# Binder contacts on *Natronomonas* tRNA(adenine(34)) deaminase

The target is tRNA(adenine(34)) deaminase from *Natronomonas*.

Target sequence: MPDFERFDHESHMAEAIDLAREAVDRGDRPFGSVLVVGDEVVMRESNRVLTEDDVRRHPELHLAYRALRELDAETRAEAVMYTSTEPCPMCSGGMRYAGFGRVVYSVGADEVVEFAGGEPATRASEILDCPVVGGVANEAGRAVHESFW

Starting binder sequence: NRAASARIERRAERMADRLEEAYDSGEDFDIEDIIEDVLDEAEEEDDFDEDWAFELAFDFIDELAEFPFAEDELQEIYAELFRALLRRRERRAQ

Predicted structure:
């Protein structure tokens, strides 16, 4: 059984936040994610929705897709998704289908409203059936949004 | 497998067509009922599996991207599709 509490959450989230910055530098929105197994990053994605003109290129959804193809169900259940911003409902649905063991985010959907406006999306914890933990490296995560919006 | 991929594509097109017809009618419709009906038809065709399910979801997302749905409506539709697929997988596992 993996001991998720012993994973280096801050380091993994810092990497996801760096990927969010890479997305912005490329011309995409400020989102990045890493998938971690056994405290090691096994997959990385940044948002490519705008530059690839493909709504499916949210990093969380794309990592769920890759994990379903590349990892067996037991390995996916031991994996942790670290993502710079709380997953939207589409991505939460896809990640639930992939069966990840935990989801960790930096910036919550309620905080995104402060930057982007609108109404907050359905929260990831209402869709996912695994533990969802927010607020990791929150100041660094928010900084990417502050510079983008 | 080309034959499996083509069947998946046609099912995604059918689901999108049904949602478009409901949307254009101006009448209230239940997204969950439409999704469940298309999935029932797919399961009768004896080729449902985990690879099929996610590929169907991906093709469906691609089909709807060009339609004039609001982004929050699309997010709800996509979340419900994944939820329906998960319920069916769980029932088969019992």
């Amino acid at each position: 059984m993996p001991d998720f509490e012993r994973f280096d959450h801050e380091s993994h989230m810092a990497e996801a936040i760096d990927l969010a910055r890479e997305a912005v530098d490329r011309g995409d929105r400020p989102f990045g994610s890493v998938l971690v197994v056994g405290d090691e990053v096994v997959m990385r994605e940044s948002n490519r929705v705008l530059t690839e003109d493909d709504v499916r290129r949210h990093p969380e959804l794309h990592l769920a897709y890759r994990a379903l193809r590349e990892l067996d169900a037991e390995t996916r259940a031991e994996a942790v998704m670290y993502t710079s911003t709380e997953p939207c409902p589409m991505c939460s649905g896809g990640m639930r289908y992939a069966g990840f063991g935990r989801v960790v985010y930096s910036v919550g959907a309620d905080e995104v409203v402060e930057f982007a406006g609108g109404e907050p999306a359905t929260r990831a914890s209402e869709i996912l059936d695994c533990p969802v933990v927010g607020g990791v490296a929150n100041e660094a995560g928010r900084a990417v949004h502050e510079s983008f919006w | 497998n080309r034959a499996a991929s083509a069947r998946i594509e046609r099912r995604a097109e059918r689901m999108a067509d049904r949602l478009e017809e409901a949307y254009d009618s101006g009448e209230d419709f239940d997204i969950e009922d439409i999704i469940e009906d298309v999935l029932d038809e797919a399961e009768e065709e004896d080729d449902f599996d985990e690879d099929w399910a996610f590929e169907l979801a991906f093709d469906f997302i691609d089909e709807l991207a060009e339609f004039p749905f609001a982004e929050d409506e699309l997010q709800e539709i996509y979340a419900e599709l994944f939820r329906a697929l998960l319920r069916r997988r769980e029932r088969r596992a019992q």

The structures and outcomes below are all computed: a structure prediction model's score for the interface, not a laboratory assay, decides how each mutant is labelled.

## Helix 4 beside the target's Tyr97

The first mutant is Tyr78Phe + Arg89Tyr, both on the binder's helix 4. In the starting design, Tyr78 packs against the target's Met90, while the side chain of Arg89 lies against the target's Tyr97 and hydrogen-bonds to its backbone. The mutant ranks worse, so the starting design remains the running best. Phe78 still packs against Met90, but Tyr89 hardly reaches Tyr97. Losing arginine's hydrogen bond is a plausible cost, though the pair cannot be separated.

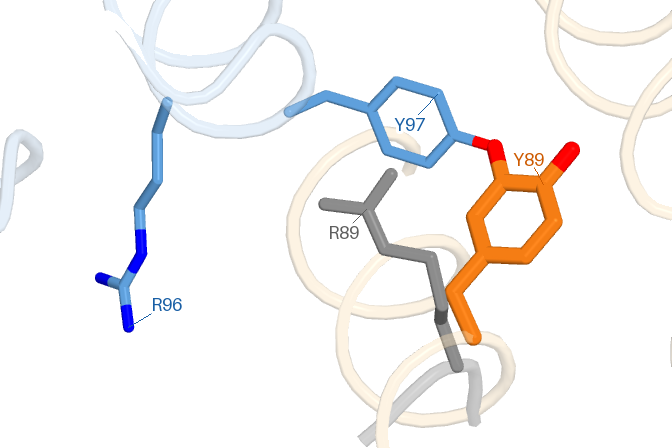
Close-up of Arg89Tyr, with the old side chain in gray, the new one in orange and the target's Arg96 and Tyr97 in blue. Each close-up shows one of several predicted models, with close polar atoms joined by dashes; some don't hold up in repeat predictions, and the text doesn't count them.

The second mutant, Ala53Trp + Ala65Tyr + Arg89Tyr, alters two small helix 3 residues along with Arg89. Ala53 only grazes the target's Tyr97, and Ala65 has no steady contact. This mutant is a far poorer predicted binder and is not carried forward. The model does not settle on a reliable placement, so there are no new contacts to interpret. Two bulky aromatic side chains in place of alanines may simply be too large, but the blame cannot be divided among the three substitutions.

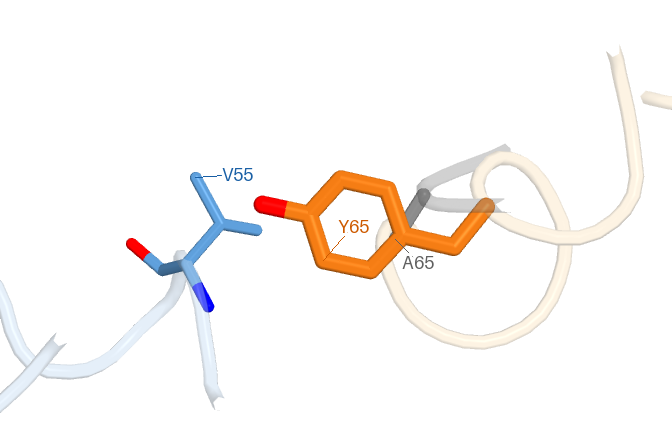
Close-up of Ala65Tyr, laid onto the earlier design's pose, near the target's Val55.

## The middle of helix 3

Phe58Leu is tested alone. Phe58 packs against the target's Arg56, Leu61 and Tyr65, and its backbone hydrogen-bonds to Arg56. The substitution is expected to enhance affinity by a large margin, and it becomes part of the running best. Leu58 keeps every one of those contacts, so the contact list does not explain the gain. One inference is that the smaller hydrophobic side chain fits this space more comfortably.

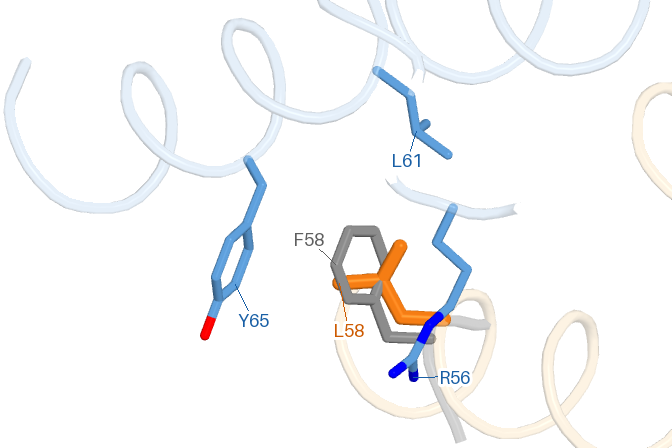
Close-up of Phe58Leu with the target's Arg56, Leu61 and Tyr65.

Next comes Glu55Asp + Phe82Tyr + Arg89Gln. In the running best, Glu55 forms a salt bridge with the target's Arg69 and both hydrogen-bonds to and packs on Tyr65. Phe82, on helix 4, packs against the target's Leu61, Gly93 and Gly94. Arg89 holds Tyr97 as before, although it sits near the like-charged Arg76 of the target. The mutant ranks far worse, and the running best stands. Asp55 scarcely meets Arg69, Gln89 scarcely meets Tyr97, and Tyr82 trades Leu61 for Met90 and Tyr97. The shorter or uncharged replacements probably weaken the polar contacts, but no single substitution can be held responsible.

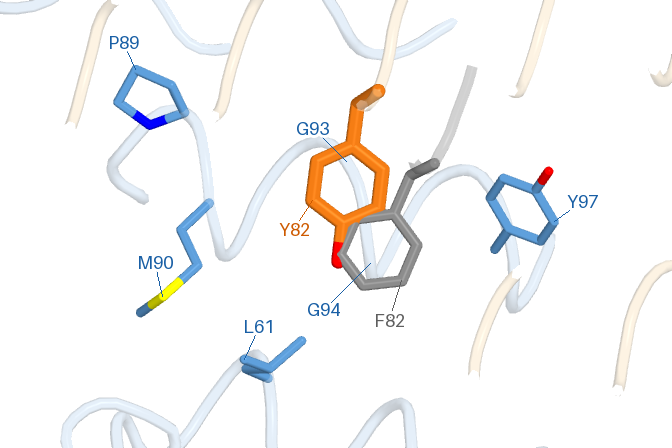
Close-up of Phe82Tyr with the target's Leu61, Pro89, Met90, Gly93, Gly94 and Tyr97.

Ile61Glu is a single substitution one helical turn beyond Leu58. Ile61 packs against the target's Arg56 and Met90. The mutant underperforms the running best in silico and is set aside. Glu61 gains a salt bridge with Arg56, but it loses Met90 and lies close to the target's Asp54, which is also negative. That repulsion, together with the lost hydrophobic contact, may outweigh the new salt bridge.

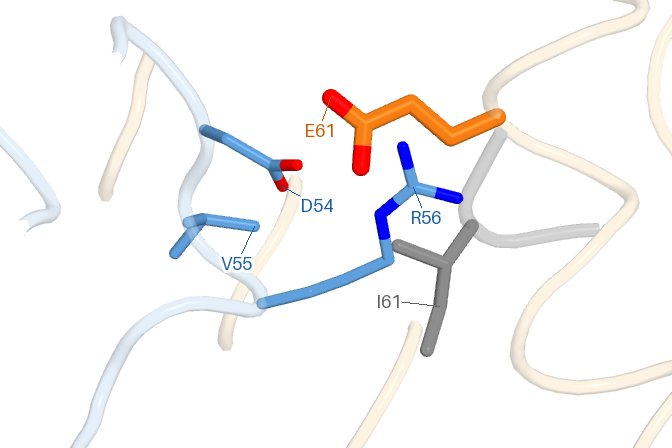
Close-up of Ile61Glu, with the old binder laid onto the new pose, near the target's Asp54, Val55 and Arg56.

## Helix 4 beside the target's Met90

Tyr78Trp, also made alone, enlarges the helix 4 residue that packs against the target's Met90. It ranks worse than the running best, which is unchanged. Trp78 keeps Met90 and adds the target's Val55, so contacts alone do not account for the result. The extra bulk may cost more than the added contact returns.

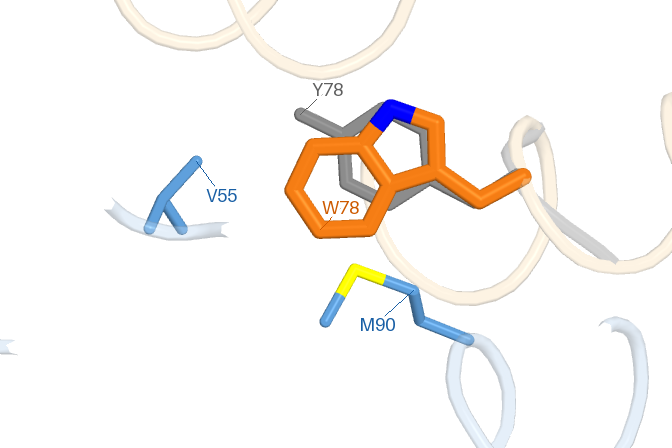
Close-up of Tyr78Trp with the target's Val55 and Met90.

Ala4Arg + Ala53Tyr + Leu58Phe spans helices 1 and 3. Ala4 has no steady contact with the target, Ala53 barely meets Tyr97, and Leu58 makes the contacts described above. The mutant is a poorer predicted binder, and the running best keeps Leu58. Arg4 remains free of the target, Tyr53 now packs on Tyr97, and Phe58 repeats leucine's contacts. The binder's Phe54, however, loses the target's Leu61, Ala64 and Gly94. Added bulk on helix 3 may disturb that neighbor, though the substitutions are not tested separately.

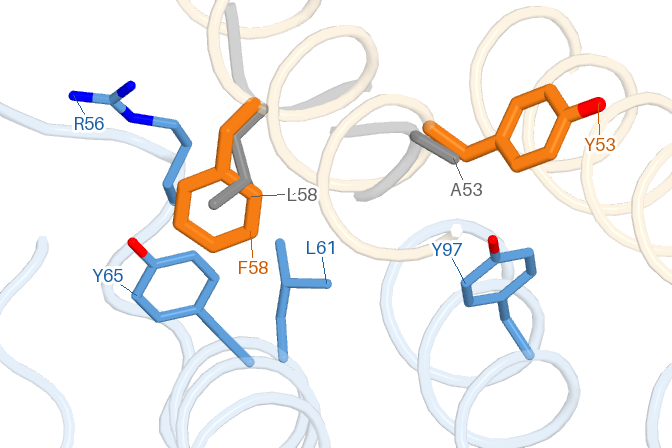
Close-up of Leu58Phe and Ala53Tyr with the target's Arg56, Leu61, Tyr65 and Tyr97.

In Glu50His + Tyr78Gln, the first position is on helix 3, where Glu50 forms a salt bridge with the target's Arg76; the second is again the residue on Met90. The predicted affinity is essentially unchanged, and the running best is retained. His50 only brushes Tyr97, and Gln78 still packs against Met90. The Arg76 salt bridge is gone, but the binder's Glu71 gains one with the target's Arg29, which may offset the loss.

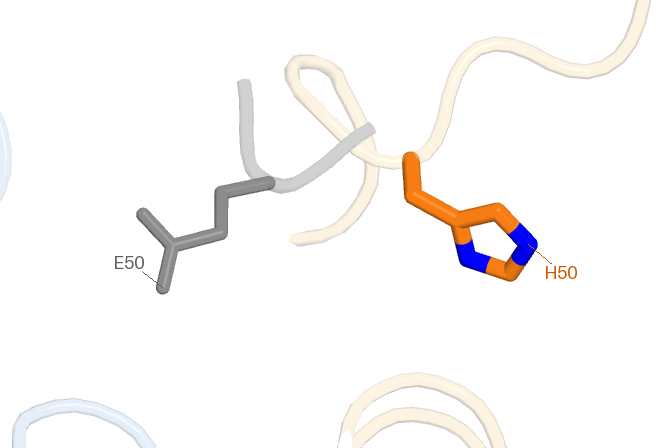
Close-up of Glu50His, with the old binder laid onto the new pose and no target residue close enough to be drawn.

## Charged and polar positions around the interface

Ala53Val + Glu55Ala + Arg89Tyr changes the marginal Ala53, the Glu55 that binds the target's Tyr65 and Arg69, and the Arg89 that holds Tyr97. Its predicted rank falls far below that of the running best, which stays in place. The whole pose shifts. Val53 and Tyr89 have no steady contact, Ala55 packs on Tyr97, and Phe54 loses the target's Leu61, Ala64 and Tyr65. Removing two charged side chains at once may loosen the binder's hold, but their shares cannot be told apart.

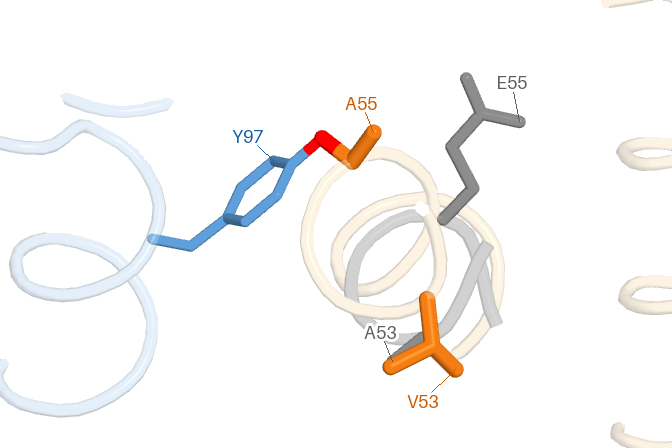
Close-up of Glu55Ala and Ala53Val, with the old binder laid onto the new pose, near the target's Tyr97.

Ser5Ala + Glu55Asp + Arg83Ile combines a helix 1 residue that has no steady target contact, the same Glu55, and a helix 4 arginine that lies near the like-charged Arg96 of the target. This mutant outperforms its predecessor in silico and becomes the running best. Asp55 keeps the salt bridge with Arg69 but gives up Tyr65, Ala5 stays clear of the target, and Ile83 lightly touches Arg96 and Ile127. Relief of the repulsion at position 83 is a reasonable guess, not an isolated effect.

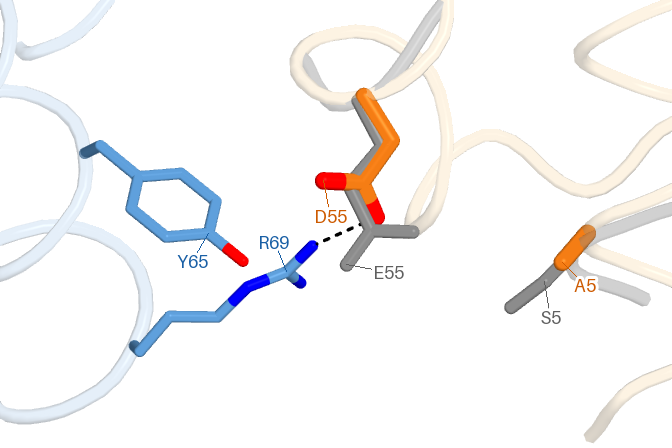
Close-up of Glu55Asp and Ser5Ala with the target's Tyr65 and Arg69.

Leu86Met + Arg89Lys touches two helix 4 neighbors: Leu86 packs against the target's Arg96 and Tyr97, and Arg89 binds Tyr97. The pair is expected to reduce affinity, so neither substitution is kept. Lys89 preserves arginine's contacts, including the hydrogen bond, whereas Met86 loses Arg96. That loss may contribute, but the binder's Asp59 also drops its salt bridge with the target's Arg56.

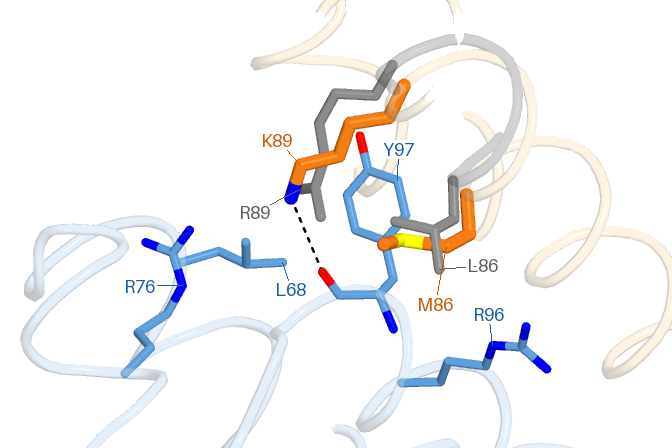
Close-up of Arg89Lys and Leu86Met with the target's Leu68, Arg76, Arg96 and Tyr97.

Glu76Gln + Arg89His alters two polar residues on helix 4. Glu76 hydrogen-bonds to the target's Thr122, and Arg89 to the backbone of Tyr97. The mutant ranks far worse, leaving the running best as it was. Neither Gln76 nor His89 makes a steady contact. The loss of both polar contacts fits the drop, without showing which matters more.

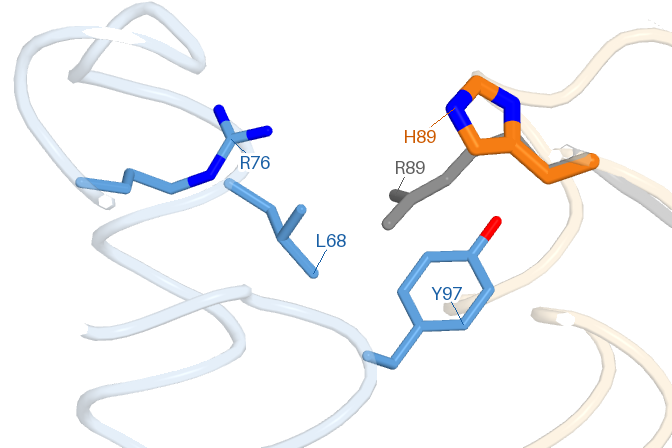
Close-up of Arg89His with the target's Leu68, Arg76 and Tyr97.

Ala6Arg + Phe69Val changes a helix 1 residue and a loop residue, neither in steady contact with the target. The result is a better predicted binder, and both substitutions enter the running best. Arg6 and Val69 remain away from the target. Elsewhere, Glu76 begins to pack on the target's Pro89, while Asp59 loses its salt bridge with Arg56. These contacts do not clearly explain the improvement.

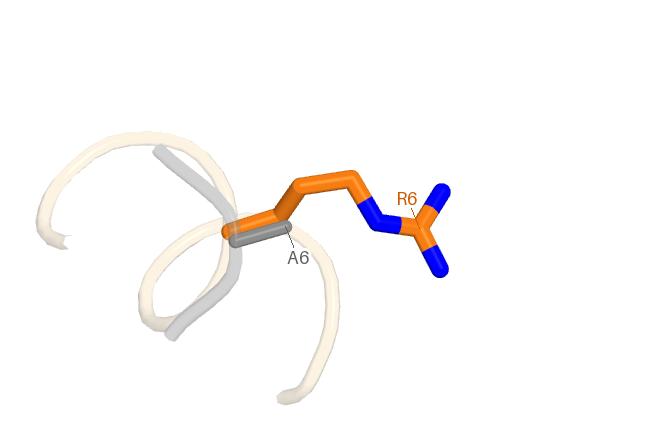
Close-up of Ala6Arg, with no target residue close enough to be drawn.

## Positions 58, 75 and 82

Leu58Asp, tested alone, puts a charge where leucine packs against the target's Arg56, Leu61 and Tyr65. It is a far poorer predicted binder and is rejected. Asp58 gains a salt bridge with Arg56 but loses Leu61, Tyr65 and the backbone hydrogen bond. A charged side chain is probably a poor match for the hydrophobic part of this site.

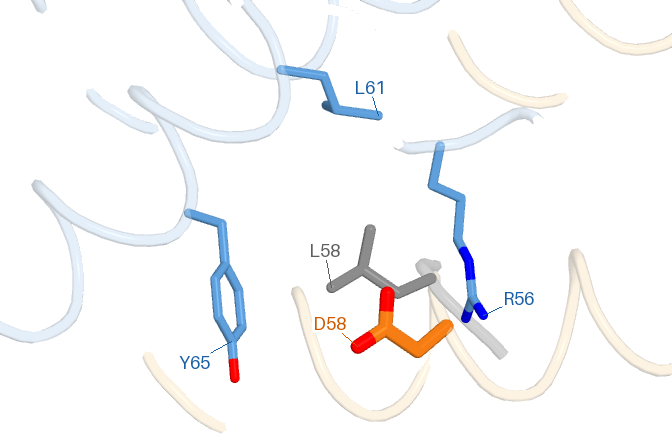
Close-up of Leu58Asp with the target's Arg56, Leu61 and Tyr65.

Leu58Ala + Gln75His + Phe82Asn affects both main helices. Besides Leu58's contacts, it puts at stake Gln75, which packs on the target's Cys88 and Pro89 and hydrogen-bonds to the backbone of Met90, and Phe82, which packs on Leu61, Gly93 and Gly94. The mutant ranks far worse and is dropped. The model gives no trustworthy pose from which to read new contacts. Loss of hydrophobic bulk at 58 and 82 is a likely factor, but the role of His75 remains unknown.

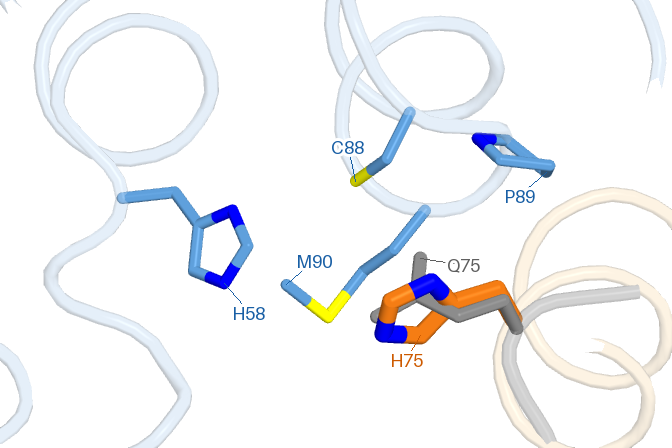
Close-up of Gln75His with the target's His58, Cys88, Pro89 and Met90.

Glu50Tyr + Phe82Leu + Leu85Ile joins a helix 3 residue that now barely meets the target's Tyr97, the same Phe82, and a helix 4 leucine that packs on Tyr97. In silico it underperforms the running best by a wide margin, and none of it is adopted. The backbone of Tyr50 hydrogen-bonds to Tyr97, and Ile85 still packs there, but Leu82 retains only Gly93. The hydrogen bonds from Gln75 and Arg89 also disappear. Leucine's smaller, nonaromatic side chain may fill the space at 82 less well.

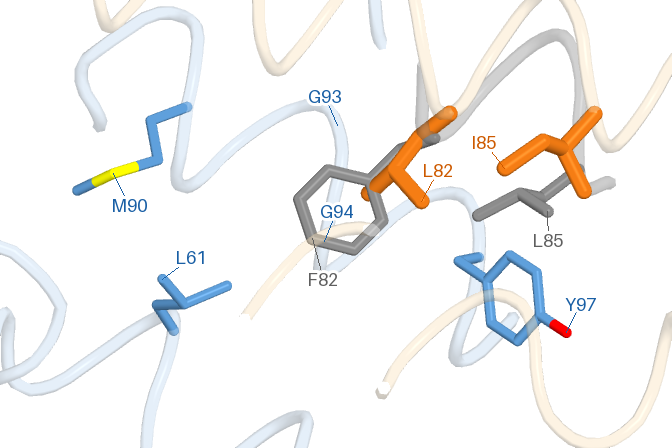
Close-up of Phe82Leu and Leu85Ile with the target's Leu61, Met90, Gly93, Gly94 and Tyr97.

## Positions 55, 76 and 83

Asp55Glu + Val69Leu revisits helix 3 and the loop. Asp55 lightly touches the target's Tyr65 and Arg69; Val69 touches nothing on the target. The mutant ranks worse, and Asp55 and Val69 stay. Glu55 hydrogen-bonds to and packs on Tyr65, while Leu69 remains out of contact. The contacts would suggest a gain, so they do not explain this outcome.

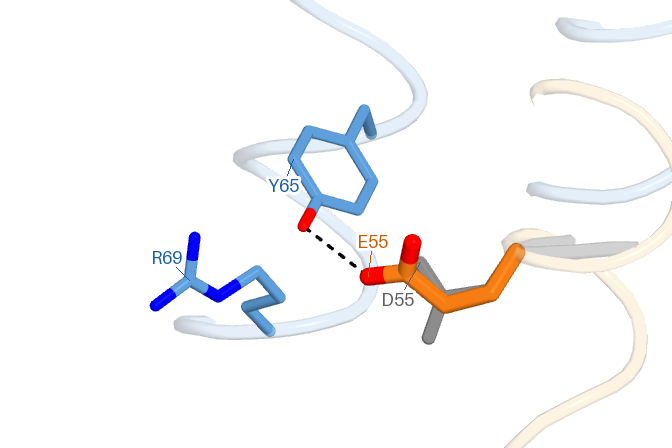
Close-up of Asp55Glu with the target's Tyr65 and Arg69.

Glu76Gly + Ile83Gln + Leu85Ile lies entirely on helix 4. Glu76 packs on the target's Pro89 and hydrogen-bonds to Thr122, Ile83 packs on Arg96, and Leu85 packs on Tyr97. The mutant is a poorer predicted binder, and the running best holds. Gly76 makes no steady contact, Gln83 barely meets Arg96, and Ile85 still packs on Tyr97. Glycine has no side chain to replace glutamate's contacts, which may explain part of the loss.

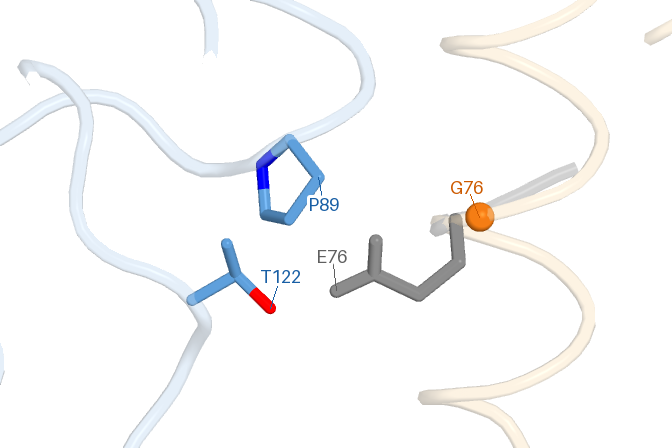
Close-up of Glu76Gly with the target's Pro89 and Thr122.

## The final design

The overall best is the mutant that introduced Ala6Arg + Phe69Val, which also carries Phe58Leu, Ser5Ala, Glu55Asp and Arg83Ile. It ranks far better than the starting design, with a confidently predicted interface.

Final binder sequence: NRAAARRIERRAERMADRLEEAYDSGEDFDIEDIIEDVLDEAEEEDDFDEDWAFDLALDFIDELAEFPVAEDELQEIYAELFIALLRRRERRAQ

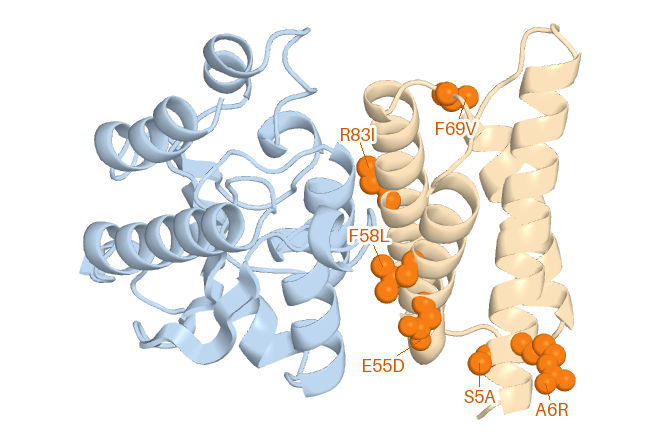
The whole final complex, with the target in pale blue, the binder in pale orange and the side chains that differ from the start as orange spheres.

## What this target wants from a binder

The predictions favor two helices that present a hydrophobic surface with polar contacts around it. On helix 3, position 58 gives the clearest lesson: leucine beats phenylalanine and aspartate in single substitutions. Ile61 should also stay hydrophobic, since glutamate alone ranks worse. Phe54 spans the target's Leu61, Tyr65 and Tyr97, but is never itself varied.

On helix 4, the predictions favor keeping Phe82 and Arg89. Every mutant that changes either one ranks worse, though always with other substitutions present. Even lysine, which preserves arginine's contacts at 89, comes in a losing pair. At 78, tryptophan alone is unfavorable, while glutamine appears in a mutant that ranks about the same, so tyrosine is not strictly required. Glu76 is worth keeping for its contacts with Pro89 and Thr122, with the same caution about combined changes.

Aspartate at 55 and isoleucine at 83 are favored provisionally, because both arrived in a mixed mutant and their reversals were mixed too. The main things to avoid are a charge at 58 or 61 and, less certainly, larger side chains at 53. Finally, more contacts do not guarantee a better rank, and substitutions away from the target can accompany a gain that the interface does not explain.